# Nanobody substitutions against a Fusobacterium FecR domain protein

The target is the Protein FecR C-terminal domain-containing protein from Fusobacterium.

Target sequence: MKRFTLTIFLILNTLIFSSALNRDIDIIDMPLHEVLAVLSKETGKNLICSKEAKDIVIDTYFNKGEDVNSVLQFLAETYDLSLKKENNTTIFIK

Starting nanobody (numbered sequentially along the chain): DVQLVESGGGLVQPGGSLRLSCAASESISSRDSLAWYRQGPGEQRELVAVIYRKDRTYYADSVKGRFTISRDNAKNMVYLLMSNLRPEDTAVYYCNRRGREPWGQGTQVTVSS

Here is the predicted structure of the unmutated complex.
Amino acid sequence: MKRFTLTIFLILNTLIFSSALNRDIDIIDMPLHEVLAVLSKETGKNLICSKEAKDIVIDTYFNKGEDVNSVLQFLAETYDLSLKKENNTTIFIK
Amino acid sequence: DVQLVESGGGLVQPGGSLRLSCAASESISSRDSLAWYRQGPGEQRELVAVIYRKDRTYYADSVKGRFTISRDNAKNMVYLLMSNLRPEDTAVYYCNRRGREPWGQGTQVTVSS
Repeated sequence: MKRFTLTIFLILNTLIFSSALNRDIDIIDMPLHEVLAVLSKETGKNLICSKEAKDIVIDTYFNKGEDVNSVLQFLAETYDLSLKKENNTTIFIK
Repeated sequence: DVQLVESGGGLVQPGGSLRLSCAASESISSRDSLAWYRQGPGEQRELVAVIYRKDRTYYADSVKGRFTISRDNAKNMVYLLMSNLRPEDTAVYYCNRRGREPWGQGTQVTVSS
């Protein structure tokens, strides 16, 4: 019984979703800089892009509960961008 | 400009399956998203499913678990596999680039007991 209680406590720890999307996000032909503004608001992360990348048109969909770092990596790979982390900022570079 | 031609519709019994096809006339790349819409009698056209880059997908709640959108980029084809069909799935089905004009003729799906 005491071990079962510890299991419940571990399950509760997995409910902290500070790094996961809180809703579905449908992106319809939106420039990258606007997409990053939406994701910054949803995640609290500071997300910006280089001048050369700002107007790349994004068309994709993200599910509620997706890991934020996975979402950022997906955007970079899909649109041929590099990620650079500096302090609390992630920069998308063309 | 790209023309999209729907086919594969027909008459089917409830619980049946049907696969719709969407043929692109030219250079629809894997970078474009394509959608299936449907319009029932006297109703507005509604979004059914979308396929995006890297095969990300969206489904309307009414079809989740029953319909599957897929694509074959080598053939410039998008498919909608419809399973466990219901009478309320009766509609003209359209393949389209996220609501952009022009719309195709569509393909009729009729689910009748």

Every structure and binding outcome here comes from computational prediction rather than measurement.

## Ser33Ala + Tyr58Ile

Let's talk about Ser33Ala + Tyr58Ile, with the starting design as the reference. The binder's Ser33 (CDR1) hydrogen-bonded to target Asp59, and its Tyr58 (CDR2) lay against target Tyr61. The pair was predicted to hurt binding, and no reliable pose emerged. Losing either the hydroxyl at 33 or the ring at 58 could have been responsible.

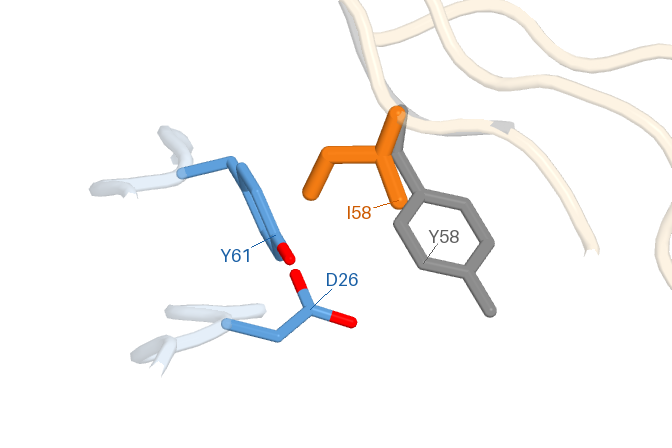
Tyr58Ile overlaid on the earlier pose near target Asp26 and Tyr61, with the old side chain gray, the new one orange and target residues blue. Here and below, any dashes link polar atoms that lie close in one sampled model; the text follows the consensus of the predictions, so the two can differ.

## Ser33Lys + Tyr52Phe

Besides replacing Ser33 again, this variant altered CDR2's Tyr52, which hydrogen-bonded to target Asp26 and rested on Asp59, Thr60 and Tyr61. Relative to the reference, the predicted interaction was weaker, and the binder could not be placed with confidence. Phenylalanine keeps the bulk of tyrosine without its hydrogen bond, a possible cost that can't be separated from the lysine's effect.

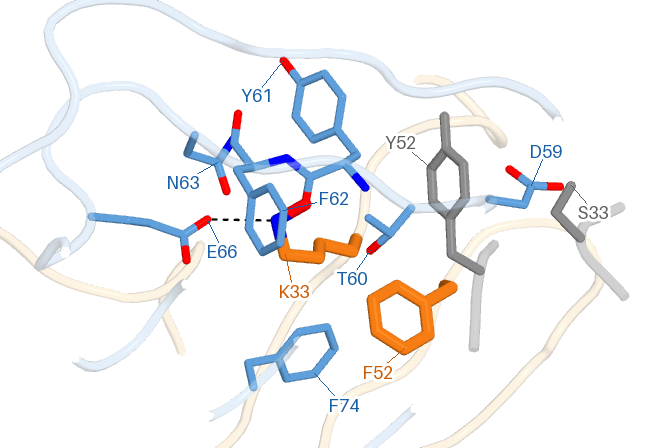
Tyr52Phe + Ser33Lys with target Asp59, Thr60, Tyr61 and Phe74.

## Tyr52Ile + Arg98His

Here Tyr52 was replaced along with CDR3's Arg98, which formed salt bridges with target Asp26 and Asp59 and touched Ile28. The change hurt predicted binding and left the pose uncertain. Removing both residues' bonds to Asp26 at once may have left that carboxylate short of partners.

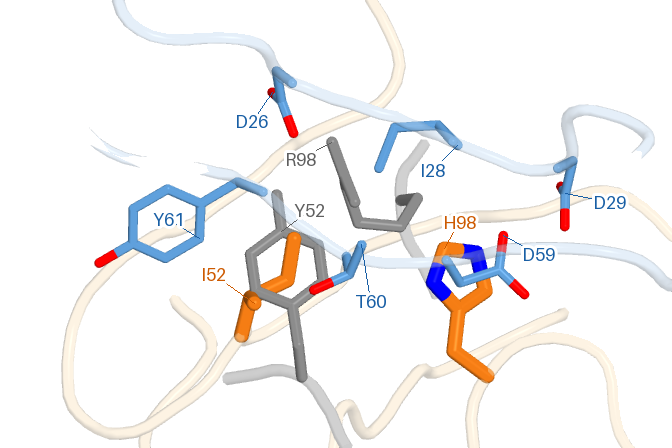
Tyr52Ile + Arg98His with target Asp26, Ile28, Asp59 and Tyr61.

## Arg53Ser

The binder's Arg53, in CDR2, leaned on the target's helical residues Thr78 and Tyr79. The binder with Arg53Ser was predicted to underperform the reference, with no dependable pose. Serine is probably too short to cover the helix as arginine did.

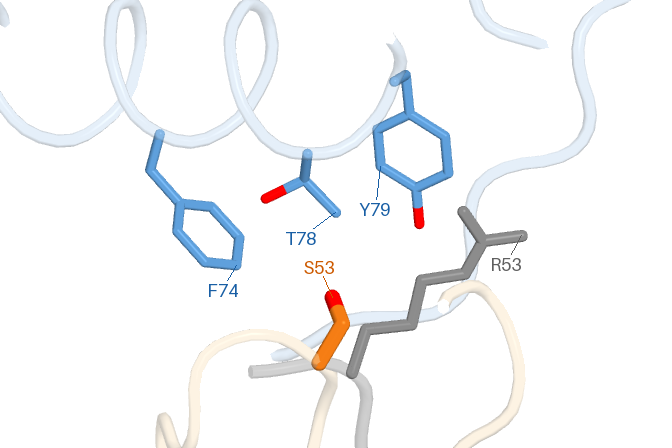
Arg53Ser beside target Phe74, Thr78 and Tyr79.

## Ser33His + Arg56Glu

Now consider Ser33His + Arg56Glu. Ser33 bonded to target Asp59, while CDR2's Arg56 hydrogen-bonded to the backbone of target Tyr61, lay on Phe62 and Phe74, and paired with Glu66. The substitutions were predicted to hurt binding, and no convincing complex formed. Glutamate facing Glu66 would turn attraction into repulsion, although His33 may also have mattered.

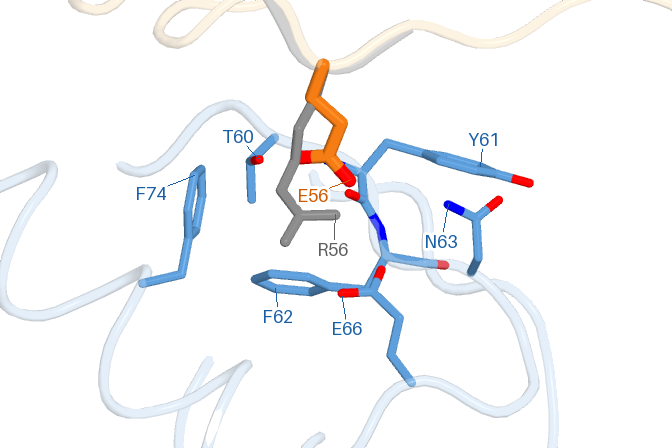
Arg56Glu overlaid on the earlier pose near target Tyr61, Phe62, Glu66 and Phe74.

## Arg56Val + Tyr58Met

Both original residues touched target Tyr61, Arg56 at its backbone and Tyr58 by packing. Compared with the reference, the modelled interaction was weaker and its geometry unresolved. Valine's side chain can neither donate a hydrogen bond nor pair with Glu66, a plausible cause, though the methionine came with it.

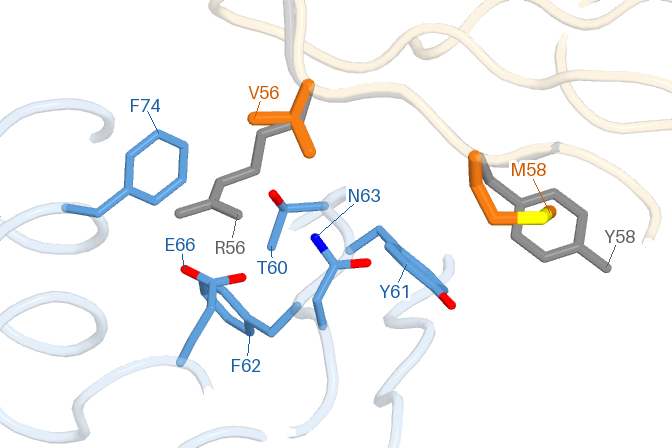
Arg56Val + Tyr58Met overlaid on the earlier pose near target Tyr61, Phe62, Glu66 and Phe74.

## Tyr52Val

This variant changed only Tyr52, the residue bonded to target Asp26 and spread over Asp59 through Tyr61. The change was roughly neutral for predicted binding, so the reference stayed.

The pose shifted, and Val52 touched target Thr60 and Phe74. The binder's Arg31 gained a hydrogen bond to the Thr78 backbone, and its Thr57 gained a backbone bond to Asn63. Binder Arg53 traded Tyr79 for Phe74, while Lys54 left Phe74 and Thr78. The new contacts apparently offset the lost ones.

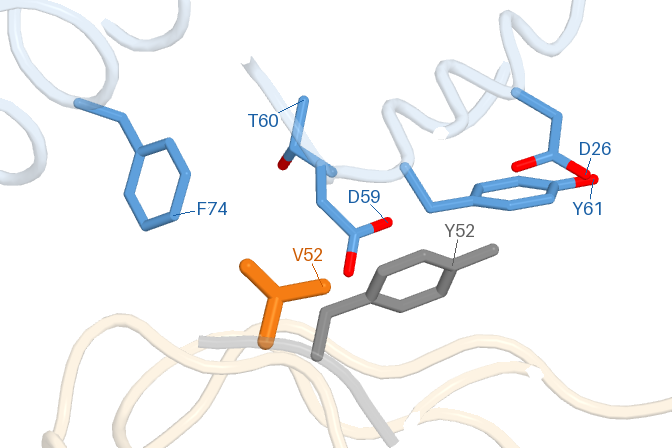
Tyr52Val with target Asp26, Asp59, Thr60, Tyr61 and Phe74.

## Thr57Leu

In the reference, CDR2's Thr57 only grazed target Tyr61. The binder with Thr57Leu roughly matched the reference in predicted binding and was not kept. Leucine made the same marginal contact, suggesting that this side chain had little to grip.

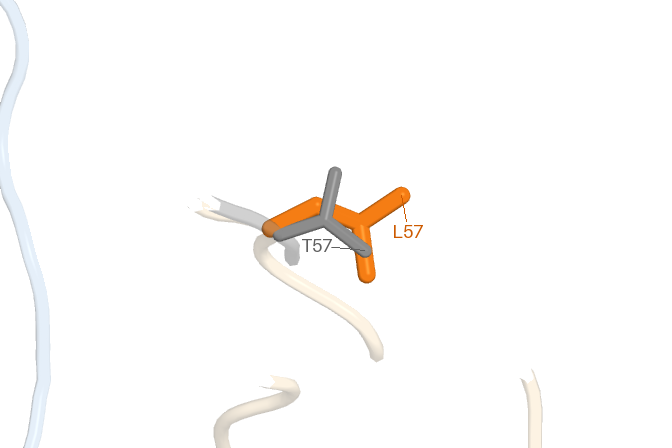
Thr57Leu with the old binder overlaid on the new pose and no target residue near enough to draw.

## Arg31Ile + Tyr52Val

Next, take Arg31Ile + Tyr52Val. CDR1's Arg31 had no consistent target contact, while Tyr52 held target Asp26 and covered Asp59 through Tyr61. The pair was predicted to help binding and became the reference.

Val52 sat on target Thr60, and the backbone bond from binder Thr57 to Asn63 appeared again. Binder Arg53 lost Tyr79, and Lys54 lost Thr78. Since Tyr52Val alone was neutral, Ile31 seems to have tipped the balance. It had no consistent contact either, so the contacts don't explain how.

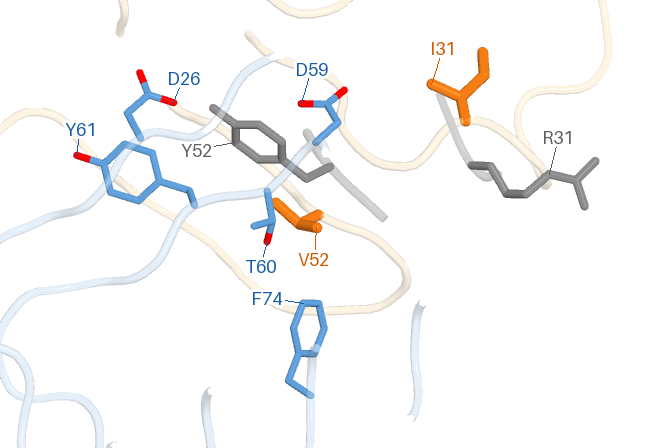
Tyr52Val + Arg31Ile with target Asp26, Asp59, Thr60, Tyr61 and Phe74.

## Arg53Tyr + Arg56Pro

The binder's Arg53 now lay on target Thr78 and hydrogen-bonded to its backbone, while Arg56 contacted Phe62, Phe74 and Glu66. Relative to the reference, the predicted interaction was far weaker, with no trustworthy pose. Both positive charges were gone, and proline may also have distorted the backbone around CDR2.

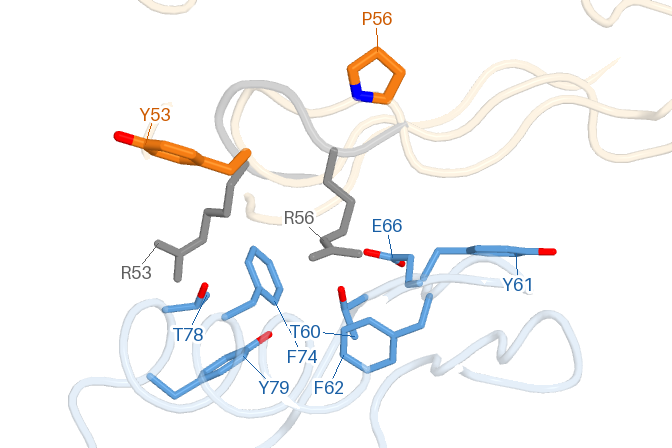
Arg53Tyr + Arg56Pro overlaid on the earlier pose near target Phe62, Glu66, Phe74 and Thr78.

## Arg56Phe + Arg100Lys

Arg56 lay on the target's Phe62 and Phe74 and paired with Glu66, while CDR3's Arg100 paired with Asp29. The change badly hurt predicted binding, and the binder found no clear placement. Lysine preserves the charge at 100, so suspicion falls more on Phe56, which offers packing without a salt bridge. Neither was tested alone.

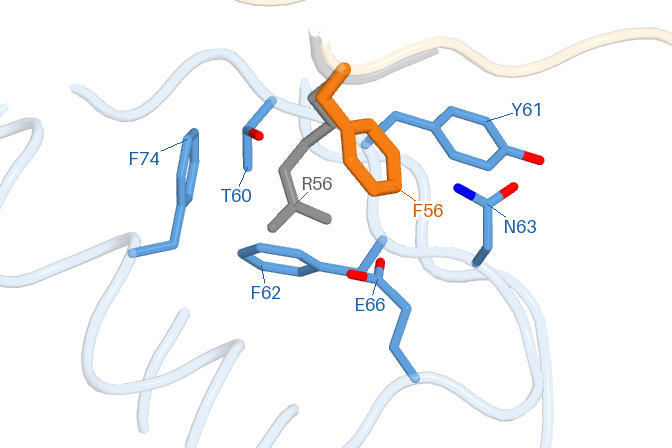
Arg56Phe overlaid on the earlier pose near target Tyr61, Phe62, Glu66 and Phe74.

## Ser33Arg

Ser33 still hydrogen-bonded to target Asp59. The binder with Ser33Arg was predicted to outbind the reference and replaced it.

Arg33 formed a salt bridge with target Asp26 and lay against Ile28 and Asp59, while binder Arg98 gave up its salt bridges to both aspartates. Binder Val50 and Val52 gained contact with Tyr61, and Tyr58 with Asp24. Arginine's reach and guanidinium group probably suited this acidic patch. The earlier lysine came with Tyr52Phe, so whether charge alone would do remained open.

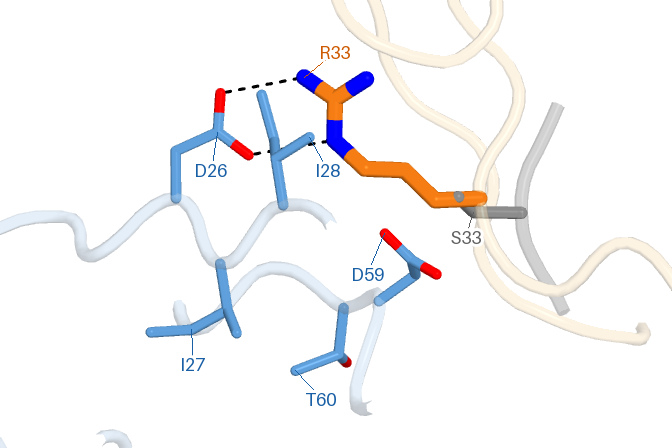
Ser33Arg with target Asp26, Ile28 and Asp59.

## Arg53Ala

Let's turn to Arg53Ala, at the residue that covered target Thr78 and bonded to its backbone. It was predicted to hurt binding. Ala53 touched Phe74 but lost both interactions with Thr78. As with serine, a short side chain seemed unable to replace arginine's hold on the helix.

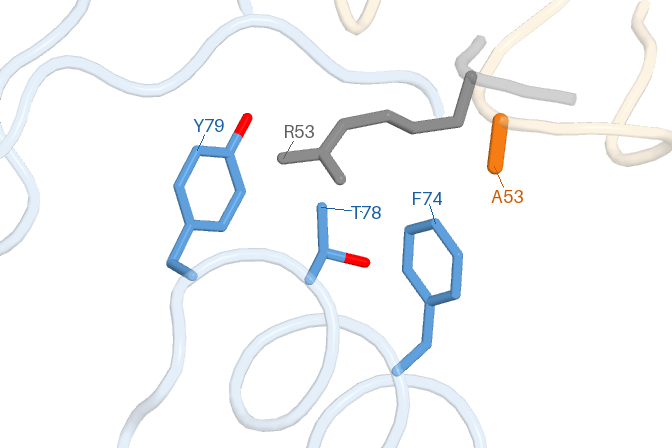
Arg53Ala beside target Phe74, Thr78 and Tyr79.

## Arg53Gln + Thr57Gly

Arg53 held target Thr78, and Thr57 made the backbone bond to Asn63. Against the reference, this pair made the computed interaction weaker.

Gln53 hydrogen-bonded to target Thr60, Tyr79 and the Asp59 backbone, and touched Phe74 and Thr78. Elsewhere on the binder, Lys54 paired with Glu77, Leu47 reached Tyr61, and Tyr58 left Asp24 and took over the Tyr61 backbone bond from Arg56. Gly57 had no lasting contact. The new bonds apparently did not repay the losses, which could reflect the missing charge at 53 or a looser backbone at 57.

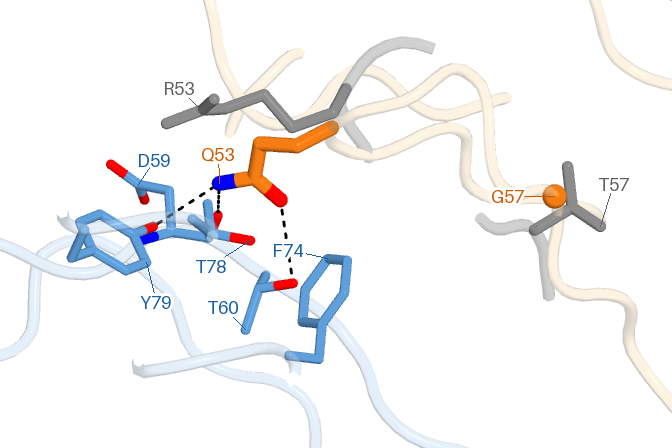
Arg53Gln + Thr57Gly with target Asp59, Thr60, Phe74, Thr78 and Tyr79.

## Val52Phe

The binder's Val52 nestled against target Thr60 and Tyr61. The Val52Phe change sharply hurt predicted binding, leaving no credible pose. The ring may have crowded an interface that had settled around valine. Tyrosine had fitted here in the starting design, but with a hydroxyl bonded to Asp26.

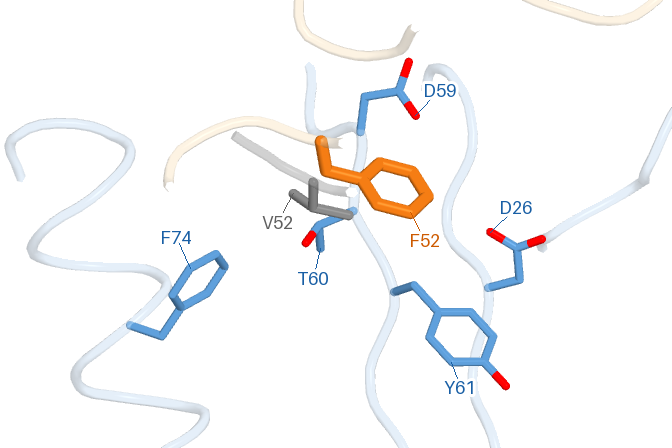
Val52Phe with target Asp26, Thr60, Tyr61 and Phe74.

## Arg56Leu + Tyr58Met

Arg56 engaged the target's Tyr61 backbone, Phe62, Phe74 and Glu66, while Tyr58 touched Asp24 and Tyr61. The binder with this pair was predicted to fall far short of the reference, and its placement was uncertain. Like Val56 and Phe56, leucine lacks arginine's polar tip, though Met58 again clouded the interpretation.

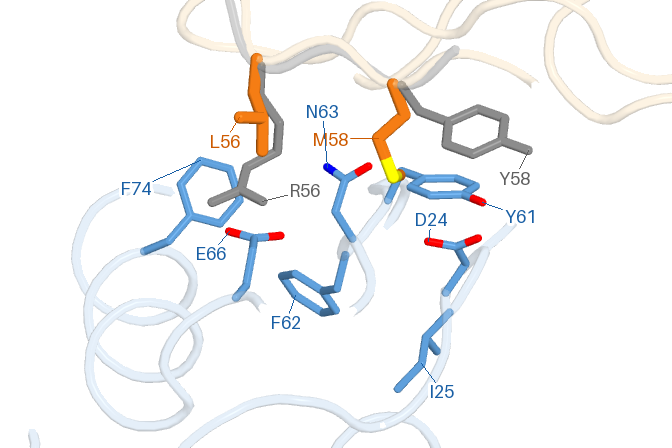
Arg56Leu + Tyr58Met overlaid on the earlier pose near target Asp24, Tyr61, Phe62, Glu66 and Phe74.

## Tyr58Ile

Now look at Tyr58Ile alone, replacing the ring that touched target Asp24 and Tyr61. It was predicted to hurt binding severely.

Ile58 contacted target Tyr61 and Asn63. Binder Leu47, Lys54 and Arg98 gained contact with Tyr61, Phe74 and Asp29, respectively, but Val52 left Tyr61 and Thr57 lost its backbone bond to Asn63. A branched side chain next to Asn63 may have pushed those backbones apart.

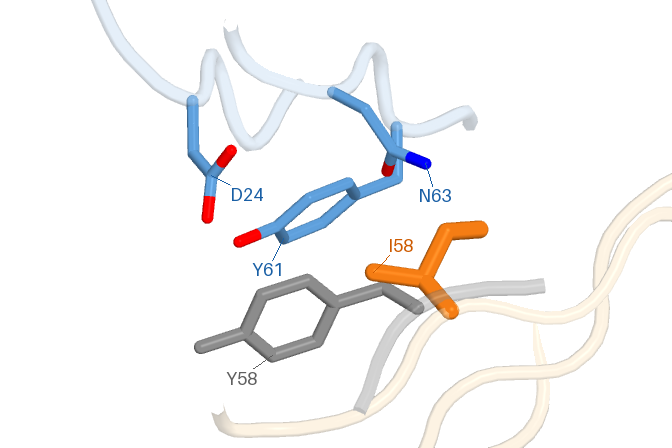
Tyr58Ile with target Asp24, Tyr61 and Asn63.

## Tyr58Gly + Arg98Asn

Tyr58 rested on target Asp24 and Tyr61, and Arg98 by now touched only Ile28. Relative to the reference, the pair made the predicted interaction stronger, and it was carried forward.

Gly58 merely brushed target Tyr61 and Asn63, as Asn98 did Ile28 and Asp29. Binder Arg53 regained Tyr79 and Lys54 regained Phe74, but Arg33 left Asp59 and Val52 left Tyr61. Binder Asp32 lost a hydrogen bond to Tyr79 and came close to the like-charged Asp59. These contacts don't clearly explain the gain, and neither substitution was isolated. Unlike isoleucine, glycine preserved the Thr57 bond to Asn63, perhaps by leaving room.

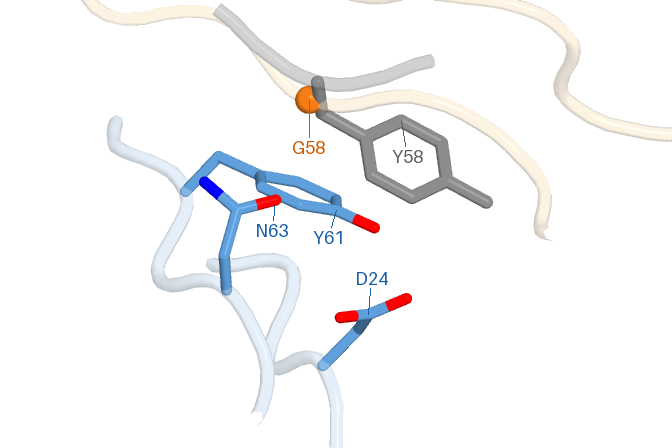
Tyr58Gly with target Asp24, Tyr61 and Asn63.

## Arg56Tyr + Asn98Tyr

Arg56 still held the target's Tyr61 backbone, Phe62, Phe74 and Glu66, while Asn98 skimmed Ile28 and Asp29. The change greatly hurt predicted binding.

The binder adopted a different pose, with Tyr56 hardly reaching target Glu77 and Tyr98 touching Asn63 and Glu66 and making a backbone bond to Asn63. CDR3 thus landed where CDR2 had been, possibly because the Arg56 anchor was gone or because Tyr98 favored another site.

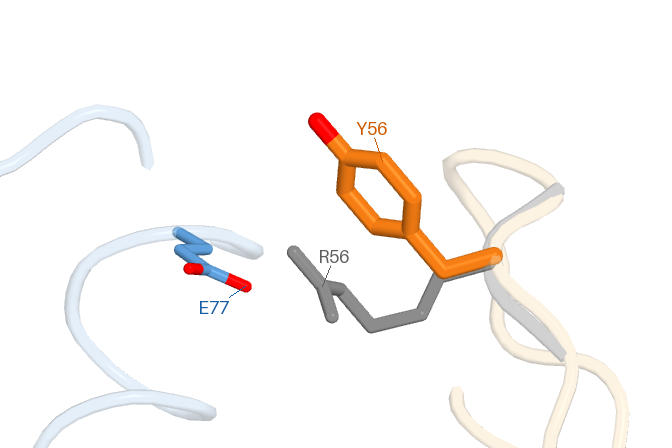
Arg56Tyr near target Glu77, with the old binder overlaid on the new pose.

## The best design and what the target wants

The best design carried Arg31Ile + Ser33Arg + Tyr52Val + Tyr58Gly + Arg98Asn. Its predicted binding was far better than the starting design's, with a confidently modelled interface.

Final sequence: DVQLVESGGGLVQPGGSLRLSCAASESISSIDRLAWYRQGPGEQRELVAVIVRKDRTGYADSVKGRFTISRDNAKNMVYLLMSNLRPEDTAVYYCNRNGREPWGQGTQVTVSS

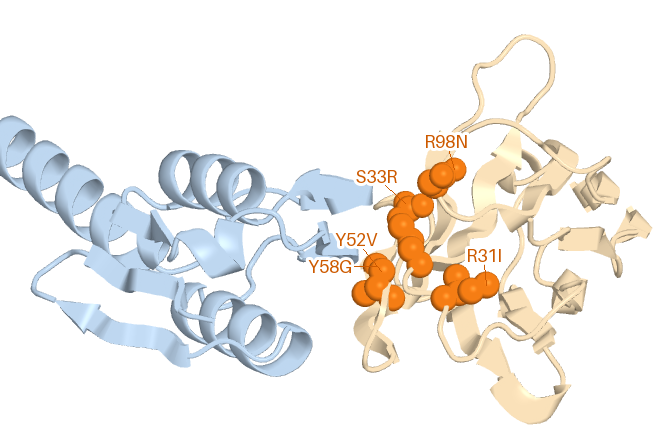
The whole final complex, with the target pale blue, the binder pale orange and side chains that differ from the start as orange spheres.

The predictions favor long, positive side chains facing this target's acidic residues. Binder Arg33 paired with target Asp26, Arg100 with Asp29, and framework Lys64 with Asp24. Arg56 combined a salt bridge to Glu66, a bond to the Tyr61 backbone and packing on Phe62 and Phe74. Every variant lacking it fared worse, although each carried another substitution. Arg53 held the helix at Thr78 and Tyr79, with Lys54 beside it on Phe74. More charge was not always favored, since Arg31 and Arg98 were both replaced in improved designs.

Between these anchors, the predictions favor compact side chains: binder Val50 on target Tyr61, Val52 on Thr60, and Gly58, which was tested only with Asn98. The backbone bond from binder Thr57 to target Asn63 also looks worth preserving.

The models argue against replacing Arg56, shortening Arg53, or putting phenylalanine at 52 or isoleucine at 58. Acidic residues near the target's carboxylates also deserve caution. Binder Asp32 remained close to target Asp59, and binder Asp61 to target Asp24, though replacing them was never tested.